Sequence variants of a minibinder against a cyanobacterial addiction module antitoxin

The target is an addiction module antitoxin from Cyanobacteriota, or possibly one domain of it: MQNDSFLIKIDLTPEYQRNLKSLAKKYRKIRSDTQSFITELQKVHLLGDRLTGFDEDVYIYKARVKNSNIQKGKSAGYRVIYLLESETSILLLTIYSKSEQEDITDHDINSILDEFYKDE

The starting design is a 90-residue minibinder: NEEELKKLDKEVAEEMYNAVYEYAKENGIDTSVMEKWRGMSLEKLYIQSLVLINEYAVELGLLDEISESAEEIMNKLRSIYMEYKRKRAQ

This is the structural model for those sequences.
Amino acid sequence: MQNDSFLIKIDLTPEYQRNLKSLAKKYRKIRSDTQSFITELQKVHLLGDRLTGFDEDVYIYKARVKNSNIQKGKSAGYRVIYLLESETSILLLTIYSKSEQEDITDHDINSILDEFYKDE
Amino acid sequence: NEEELKKLDKEVAEEMYNAVYEYAKENGIDTSVMEKWRGMSLEKLYIQSLVLINEYAVELGLLDEISESAEEIMNKLRSIYMEYKRKRAQ
């Protein structure tokens, strides 16, 4: 087996980090729950559904991540929005709990992207 | 020199395209989308290949797993791309 010494880089937006910290106050296992998902993304397993409201060369996904703090499976767990930024980089845009909020809109996602890249 | 790099780019792009095409045929994946890949940079071709494989080989959220054959082809593509990057850097 070719070893797994090359893994795609996973970066986090400030939005993702703030939401993760907020959710961690309520859901103590969120970091372990999301670690499995991040490990799969590092192998470029593009989990979730590709969002269609963006240009054809923009690859944004919404993934369902189990919340082990509740007994409702993935349909009520976390949602992670991420971007396949390049052949070497994935960017986690935001995370939220489906049980606590409605799905975010394409406009919200564009706002996160605009803020993250405004200095580039 | 520039001619050698262009030849390398073309040879690697062809190798990668053929590998994805054969994988798609073996798994019943519609290859018509690959017609749009002609003329893409090697980086874009690699990205498109990974996206195509994930779209057709990964269960749509039901099991959150990827097939063994999909992992195999993605590993092959990664090897091709990394060897290209190594040669290009010389």
């Amino acid at each position: 087996m070719q070893n797994d010494s090359f893994l795609i880089k996973i970066d986090l937006t400030p939005e993702y980090q703030r939401n993760l910290k907020s959710l961690a106050k309520k859901y103590r296992k969120i970091r372990s729950d999301t670690q499995s998902f991040i490990t799969e993304l590092q192998k470029v397993h593009l989990l979730g559904d590709r969002l269609t409201g963006f240009d054809e060369d923009v690859y944004i996904y919404k993934a369902r991540v189990k919340n082990s703090n509740i007994q409702k499976g993935k349909s009520a767990g976390y949602r992670v929005i991420y971007l396949l930024e390049s052949e070497t980089s994935i960017l986690l845009l935001t995370i939220y709990s489906k049980s606590e909020q409605e799905d975010i809109t394409d406009h919200d996602i564009n706002s996160i992207l605009d803020e993250f890249y405004k200095d580039e | 020199n520039e001619e050698e790099l262009k030849k390398l780019d073309k040879e690697v792009a062809e190798e990668m395209y053929n590998a994805v095409y054969e994988y798609a045929k073996e798994n019943g994946i519609d290859t018509s989308v690959m017609e749009k890949w002609r003329g893409m940079s090697l980086e874009k071709l690699y990205i498109q290949s990974l996206v195509l494989i994930n779209e057709y080989a990964v269960e749509l959220g039901l099991l959150d797993e990827i097939s063994e054959s999909a992992e195999e082809i993605m590993n092959k593509l990664r090897s091709i791309y990394m060897e290209y990057k190594r040669k290009r850097a010389q």

All structures and outcomes here are computed, so each verdict reflects a predicted interface and not a measured affinity.

1. The first mutant pairs Met74→Leu with Asn75→Asp in the binder's helix 4, and is expected to enhance affinity over the starting design. Leu74 only grazes the target's Val44 and His45, just as the methionine does, and position 75 has no consistent partner as either an amide or an acid. The contacts do not explain the gain, and neither edit can take the credit alone. Both are kept, and this mutant becomes the parent, the best design so far and the basis for the next comparison.

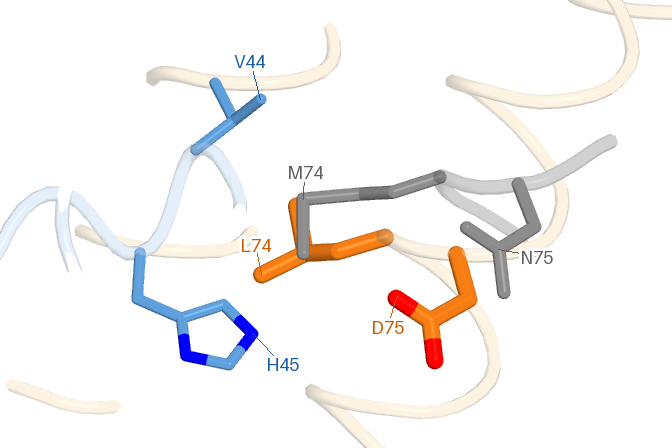
Met74→Leu and Asn75→Asp beside target Val44 and His45, with old side chains in gray, new ones in orange and target residues in blue. Here and below, any dashes link polar atoms that lie close in one sampled model; the description keeps to bonds found in a majority of the models.

2. Glu43→Lys, in helix 3, is expected to leave affinity about the same. The parent's glutamate rests against the target's Glu87, bringing two negative charges together. Lysine keeps the packing and removes the like-charge pairing, which looks attractive on paper, but the result suggests that the repulsion costs little. The parent keeps Glu43.

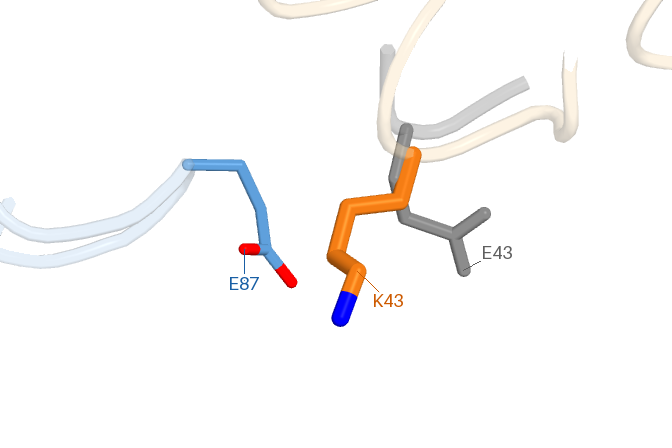
Glu43→Lys next to target Glu87.

3. Together, Asn54→Val in helix 3 and Arg78→Lys in helix 4 are expected to reduce affinity sharply. In the parent, Asn54 lies against the target's Leu46 and hydrogen-bonds to its backbone, while Arg78 only brushes target Ser5 and Val44. The mutant cannot be placed reliably on the target, so there are no new contacts to read. Valine's side chain cannot make that hydrogen bond, a plausible cause, though the lysine may also contribute. Neither edit is kept.

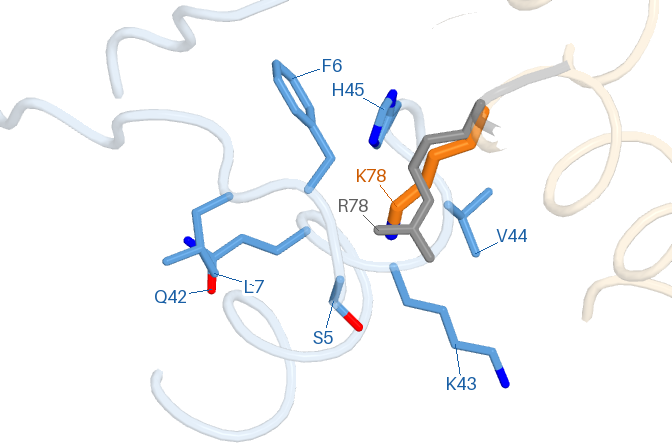
Arg78→Lys with target Ser5 to Leu7 and Gln42 to His45.

4. Leu63→Glu, in the loop between helices 3 and 4, is expected to enhance affinity. The leucine skims target Leu47, Gly48 and Asp49, whereas the glutamate makes a marginal contact with target Lys74. Elsewhere, the binder's Arg78 gains a salt bridge to target Asp4. An acid may suit this loosely packed spot near a lysine, but the distant change suggests that some benefit comes from how the whole binder sits. Glu63 is carried forward.

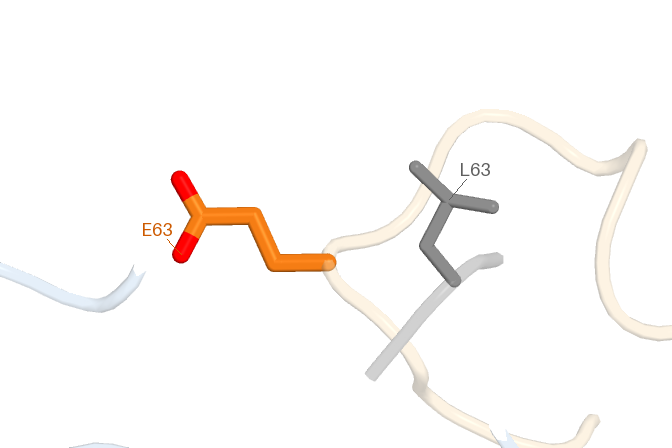
Leu63→Glu, with the old binder laid onto the new pose and no target residue near enough to draw.

5. Combining Arg78→Asp and Arg86→Gln, both in helix 4, is expected to reduce affinity greatly. The parent's Arg78 pairs with target Asp4, while Arg86 has no lasting contact with the target. No dependable binding mode emerges for the mutant. Charge reversal at 78 is the likelier culprit, since it would leave one acid facing another, but the two edits are not separated. Both arginines stay.

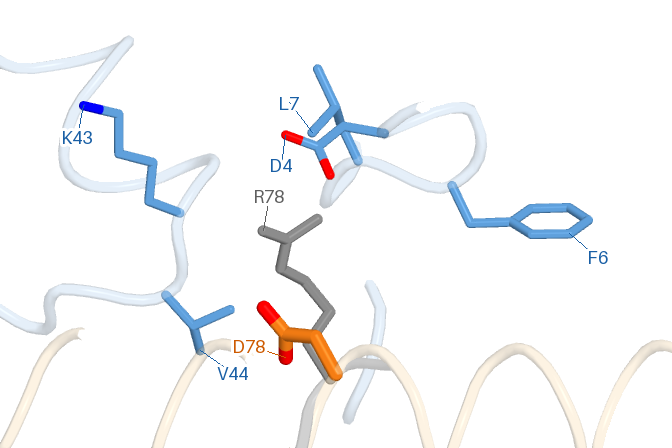
Arg78→Asp, laid onto the parent's pose, with target Asp4, Phe6, Leu7, Lys43 and Val44.

6. With Val51→Ile and Val58→His in helix 3, predicted affinity is essentially unchanged. Isoleucine sits on the target's Tyr59 as valine does, and His58 turns a glancing contact with target Gly48 into a hydrogen bond to its backbone. In the binder's loop, Glu63 gains a main-chain hydrogen bond to the same glycine, and both Glu63 and Asp64 form salt bridges with target Arg64. These polar contacts may only repay the cost of taking their groups out of water. The parent stands.

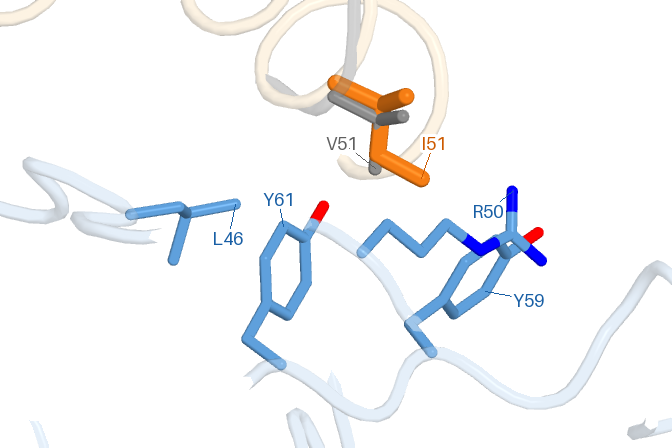
Val51→Ile among target Leu46, Arg50, Tyr59 and Tyr61.

7. Leu50→Arg, in helix 3, is expected to reduce affinity severely. Leucine makes a hydrophobic contact with the target's Val44, and with arginine there the binder finds no convincing position. The natural inference is that this nonpolar patch cannot accommodate a long side chain whose charge needs water or a partner. Leu50 is retained.

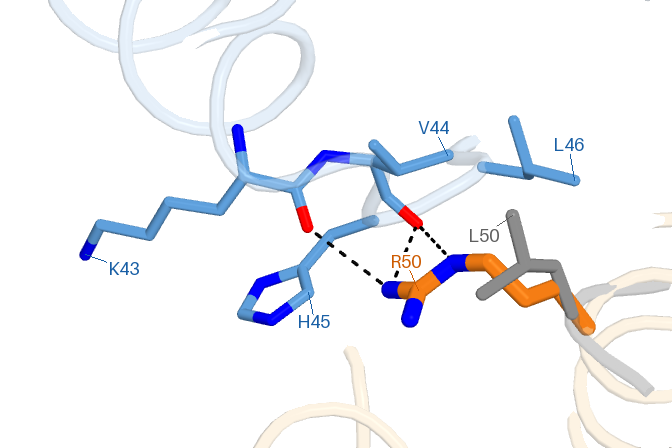
Leu50→Arg beside target Lys43, Val44, His45 and Leu46.

8. The mutant carrying Val51→Trp in helix 3 and Ile66→Thr in the loop is expected to reduce affinity by a wide margin. In the parent, Val51 meets target Tyr59 and Ile66 lies across target His45 and Leu47; the mutant's placement is too uncertain to interpret. Position 51 accepts isoleucine in mutant 6, but an indole may be too bulky, and threonine would make the contact at 66 smaller and more polar. Either could be responsible, and both are dropped.

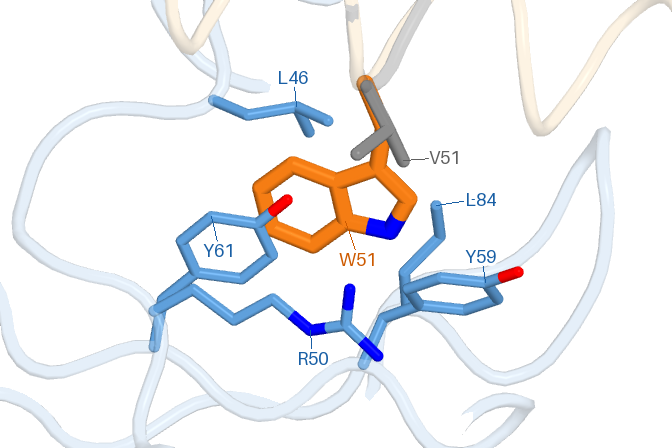
Val51→Trp, laid onto the parent's pose, with target Leu46, Arg50, Tyr59, Tyr61 and Leu84.

9. Glu71→Thr and Met82→Gln, both in helix 4, are together expected to reduce affinity. The shorter Thr71 scarcely reaches target His45, against which the glutamate packs. Gln82 lies against target Leu7 instead of Phe6, the methionine's partner, and the bridge from binder Arg78 to target Asp4 disappears. Methionine is a good match for an aromatic ring, so looser packing at either site could account for the loss. The parent is unchanged.

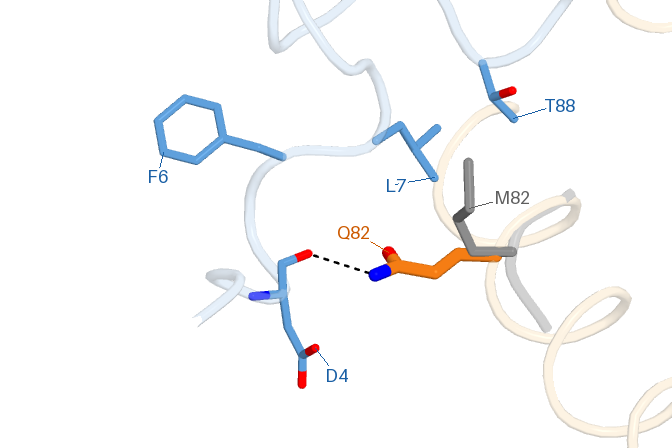
Met82→Gln near target Asp4, Phe6, Leu7 and Thr88.

10. On its own, Asn54→Trp is expected to reduce affinity drastically. In the current parent, this helix 3 asparagine hydrogen-bonds to the backbone of target Val44 and Leu46 and nestles against His45 and Leu46. The tryptophan mutant yields no trustworthy complex. A compact amide can both donate and accept hydrogen bonds along an exposed main chain, and neither tryptophan nor the valine of mutant 3 can imitate that, which would fit both results. Asn54 stays.

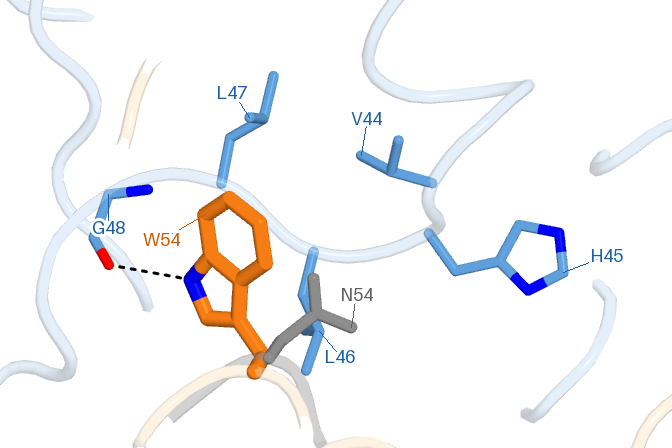
Asn54→Trp alongside the target loop from Val44 to Gly48.

11. Asp64→Trp in the loop, combined with Tyr81→Arg in helix 4, is expected to reduce affinity. Trp64 gives up a salt bridge to target Lys74 and spreads over target Phe37, Glu40, Leu47 and Val65. Arg81 still lies against target Glu87, with a salt bridge replacing the tyrosine's hydrogen bond. Meanwhile, binder Arg78 trades its bridge to target Asp4 for a hydrogen bond to the backbone of target Lys43, and binder Glu71 loses its packing on target His45. The new contacts apparently fail to make up for the old, and neither edit is adopted.

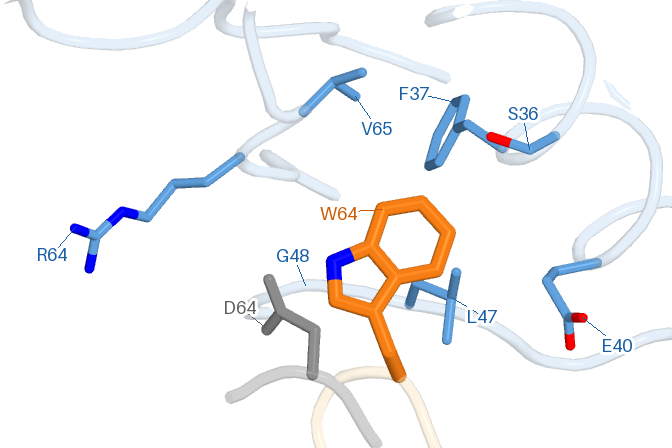
Asp64→Trp with target residues including Phe37, Glu40, Leu47, Arg64 and Val65.

12. The loop edit Ile66→Leu is expected to reduce affinity. Isoleucine engages both His45 and Leu47 of the target, but leucine holds only His45. Binder Glu71 also ends up near the like-charged target Glu40, and Arg78 loses its bridge to target Asp4. The two side chains are isomers, so branching probably matters here, perhaps by setting how the loop and helix 4 lie. The parent keeps Ile66.

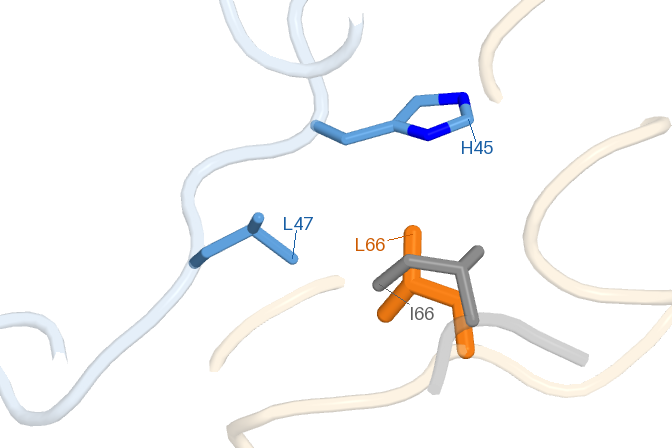
Ile66→Leu beside target His45 and Leu47.

13. Tyr46→Phe, in helix 3, is expected to enhance affinity greatly. The tyrosine packs only against target Glu87, whereas phenylalanine also reaches target Leu7 and Val44. Without a hydroxyl to bury, the ring can presumably settle into this hydrophobic patch. Its neighbors adjust: binder Leu50 picks up target Leu46, and Asn54 moves one backbone hydrogen bond from target Val44 to Gly48 and its packing from target Leu46 to Tyr61. Binder Glu71 slips off target His45. This mutant becomes the parent.

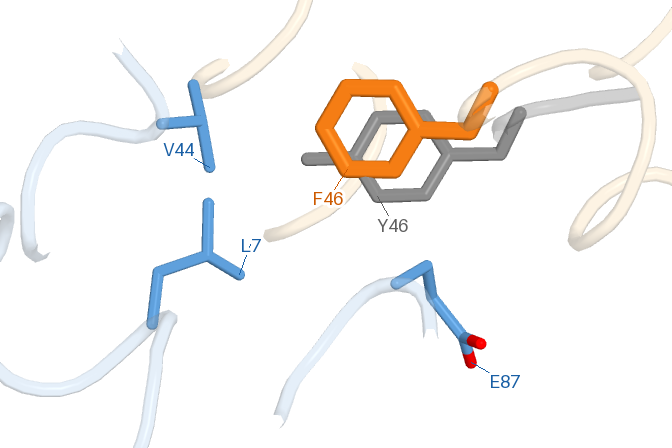
Tyr46→Phe with target Leu7, Val44 and Glu87.

14. Pairing Ile47→Val in helix 3 with Asp64→Gly in the loop is expected to reduce affinity steeply. Valine keeps target Tyr59 and Glu87 but no longer reaches Leu84 and Ser86. Glycine loses the aspartate's packing against target Arg64 and merely grazes target Leu47. The binder's Leu50, Asn54 and Glu71 all revert to the contacts they make without Phe46. Thinner packing, a more flexible loop, or both may undo the newer arrangement, and the edits are discarded.

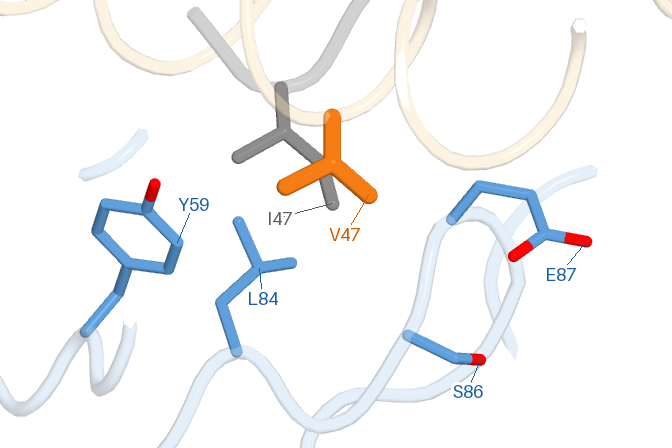
Ile47→Val among target Tyr59, Leu84, Ser86 and Glu87.

15. Asp64→Glu alone is expected to reduce affinity sharply. Aspartate rests against target Arg64, while the longer glutamate forms a salt bridge with target Lys74 instead. Binder Leu50, Asn54 and Glu71 fall back just as in mutant 14. Since the charge is conserved, side-chain length at this loop position seems to help hold the arrangement seen with Phe46. Asp64 remains.

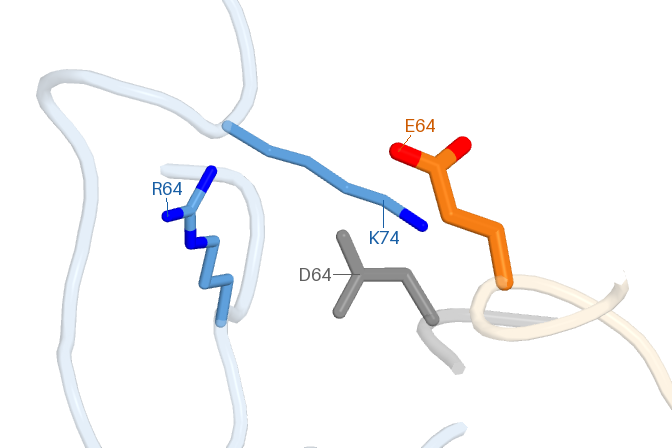
Asp64→Glu with target Arg64 and Lys74.

16. Glu71→Asn, in helix 4, is expected to make little difference to affinity. Both side chains have only a fleeting contact with target His45, so the position appears peripheral in this parent. Binder Asn54 loses its packing against target Tyr61 at no evident cost. The edit is not carried forward.

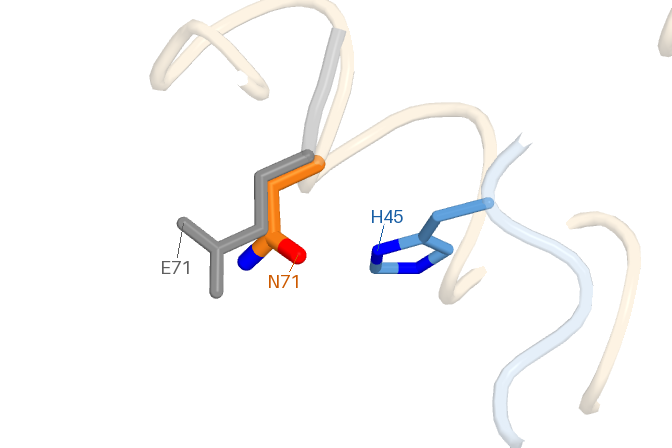
Glu71→Asn next to target His45.

The best design overall is mutant 13, which carries Tyr46→Phe, Leu63→Glu, Met74→Leu and Asn75→Asp. Its interface is modelled with confidence, and its predicted affinity is far better than that of the starting design.

Its sequence is: NEEELKKLDKEVAEEMYNAVYEYAKENGIDTSVMEKWRGMSLEKLFIQSLVLINEYAVELGLEDEISESAEEILDKLRSIYMEYKRKRAQ

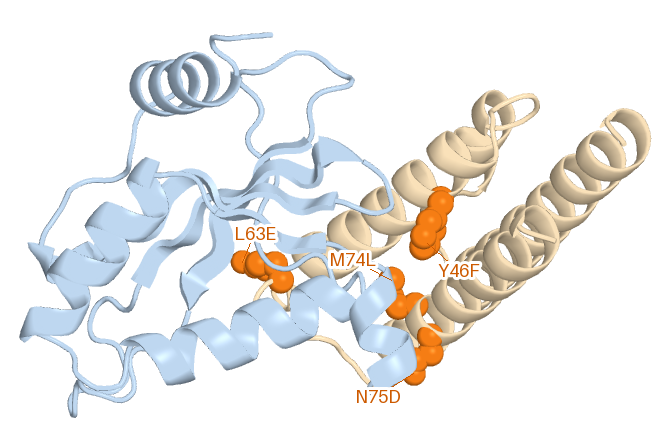
The whole final complex, with the target in pale blue, the binder in pale orange and side chains that differ from the start as orange spheres.

For this target, the predictions favor a closely fitted hydrophobic face on the binder's helix 3. That means phenylalanine rather than tyrosine at 46, against target Leu7 and Val44; isoleucine at 47, reaching target Tyr59 and Leu84; leucine at 50, on target Val44 and Leu46; and a modest branched side chain at 51, on target Tyr59. Beside this face, they favor asparagine at 54 to hydrogen-bond with the backbone of target Leu46 and Gly48.

In the binder's loop, the preferred residues are Glu63, whose main chain bonds to target Gly48 in the final model, the short Asp64 against target Arg64, and Ile66 across target His45 and Leu47. Helix 4 adds Leu74 on target His45, Arg78 on the backbone of target Lys43, Tyr81 on target Glu87 and Met82 on target Phe6, although these four are tested only in paired edits.

The predictions disfavor arginine at 50, a bulky ring at 54 and possibly 51, and even conservative swaps at 64 and 66. Binder positions 43 and 71 look more forgiving, and extra salt bridges or hydrogen bonds do not by themselves improve predicted affinity.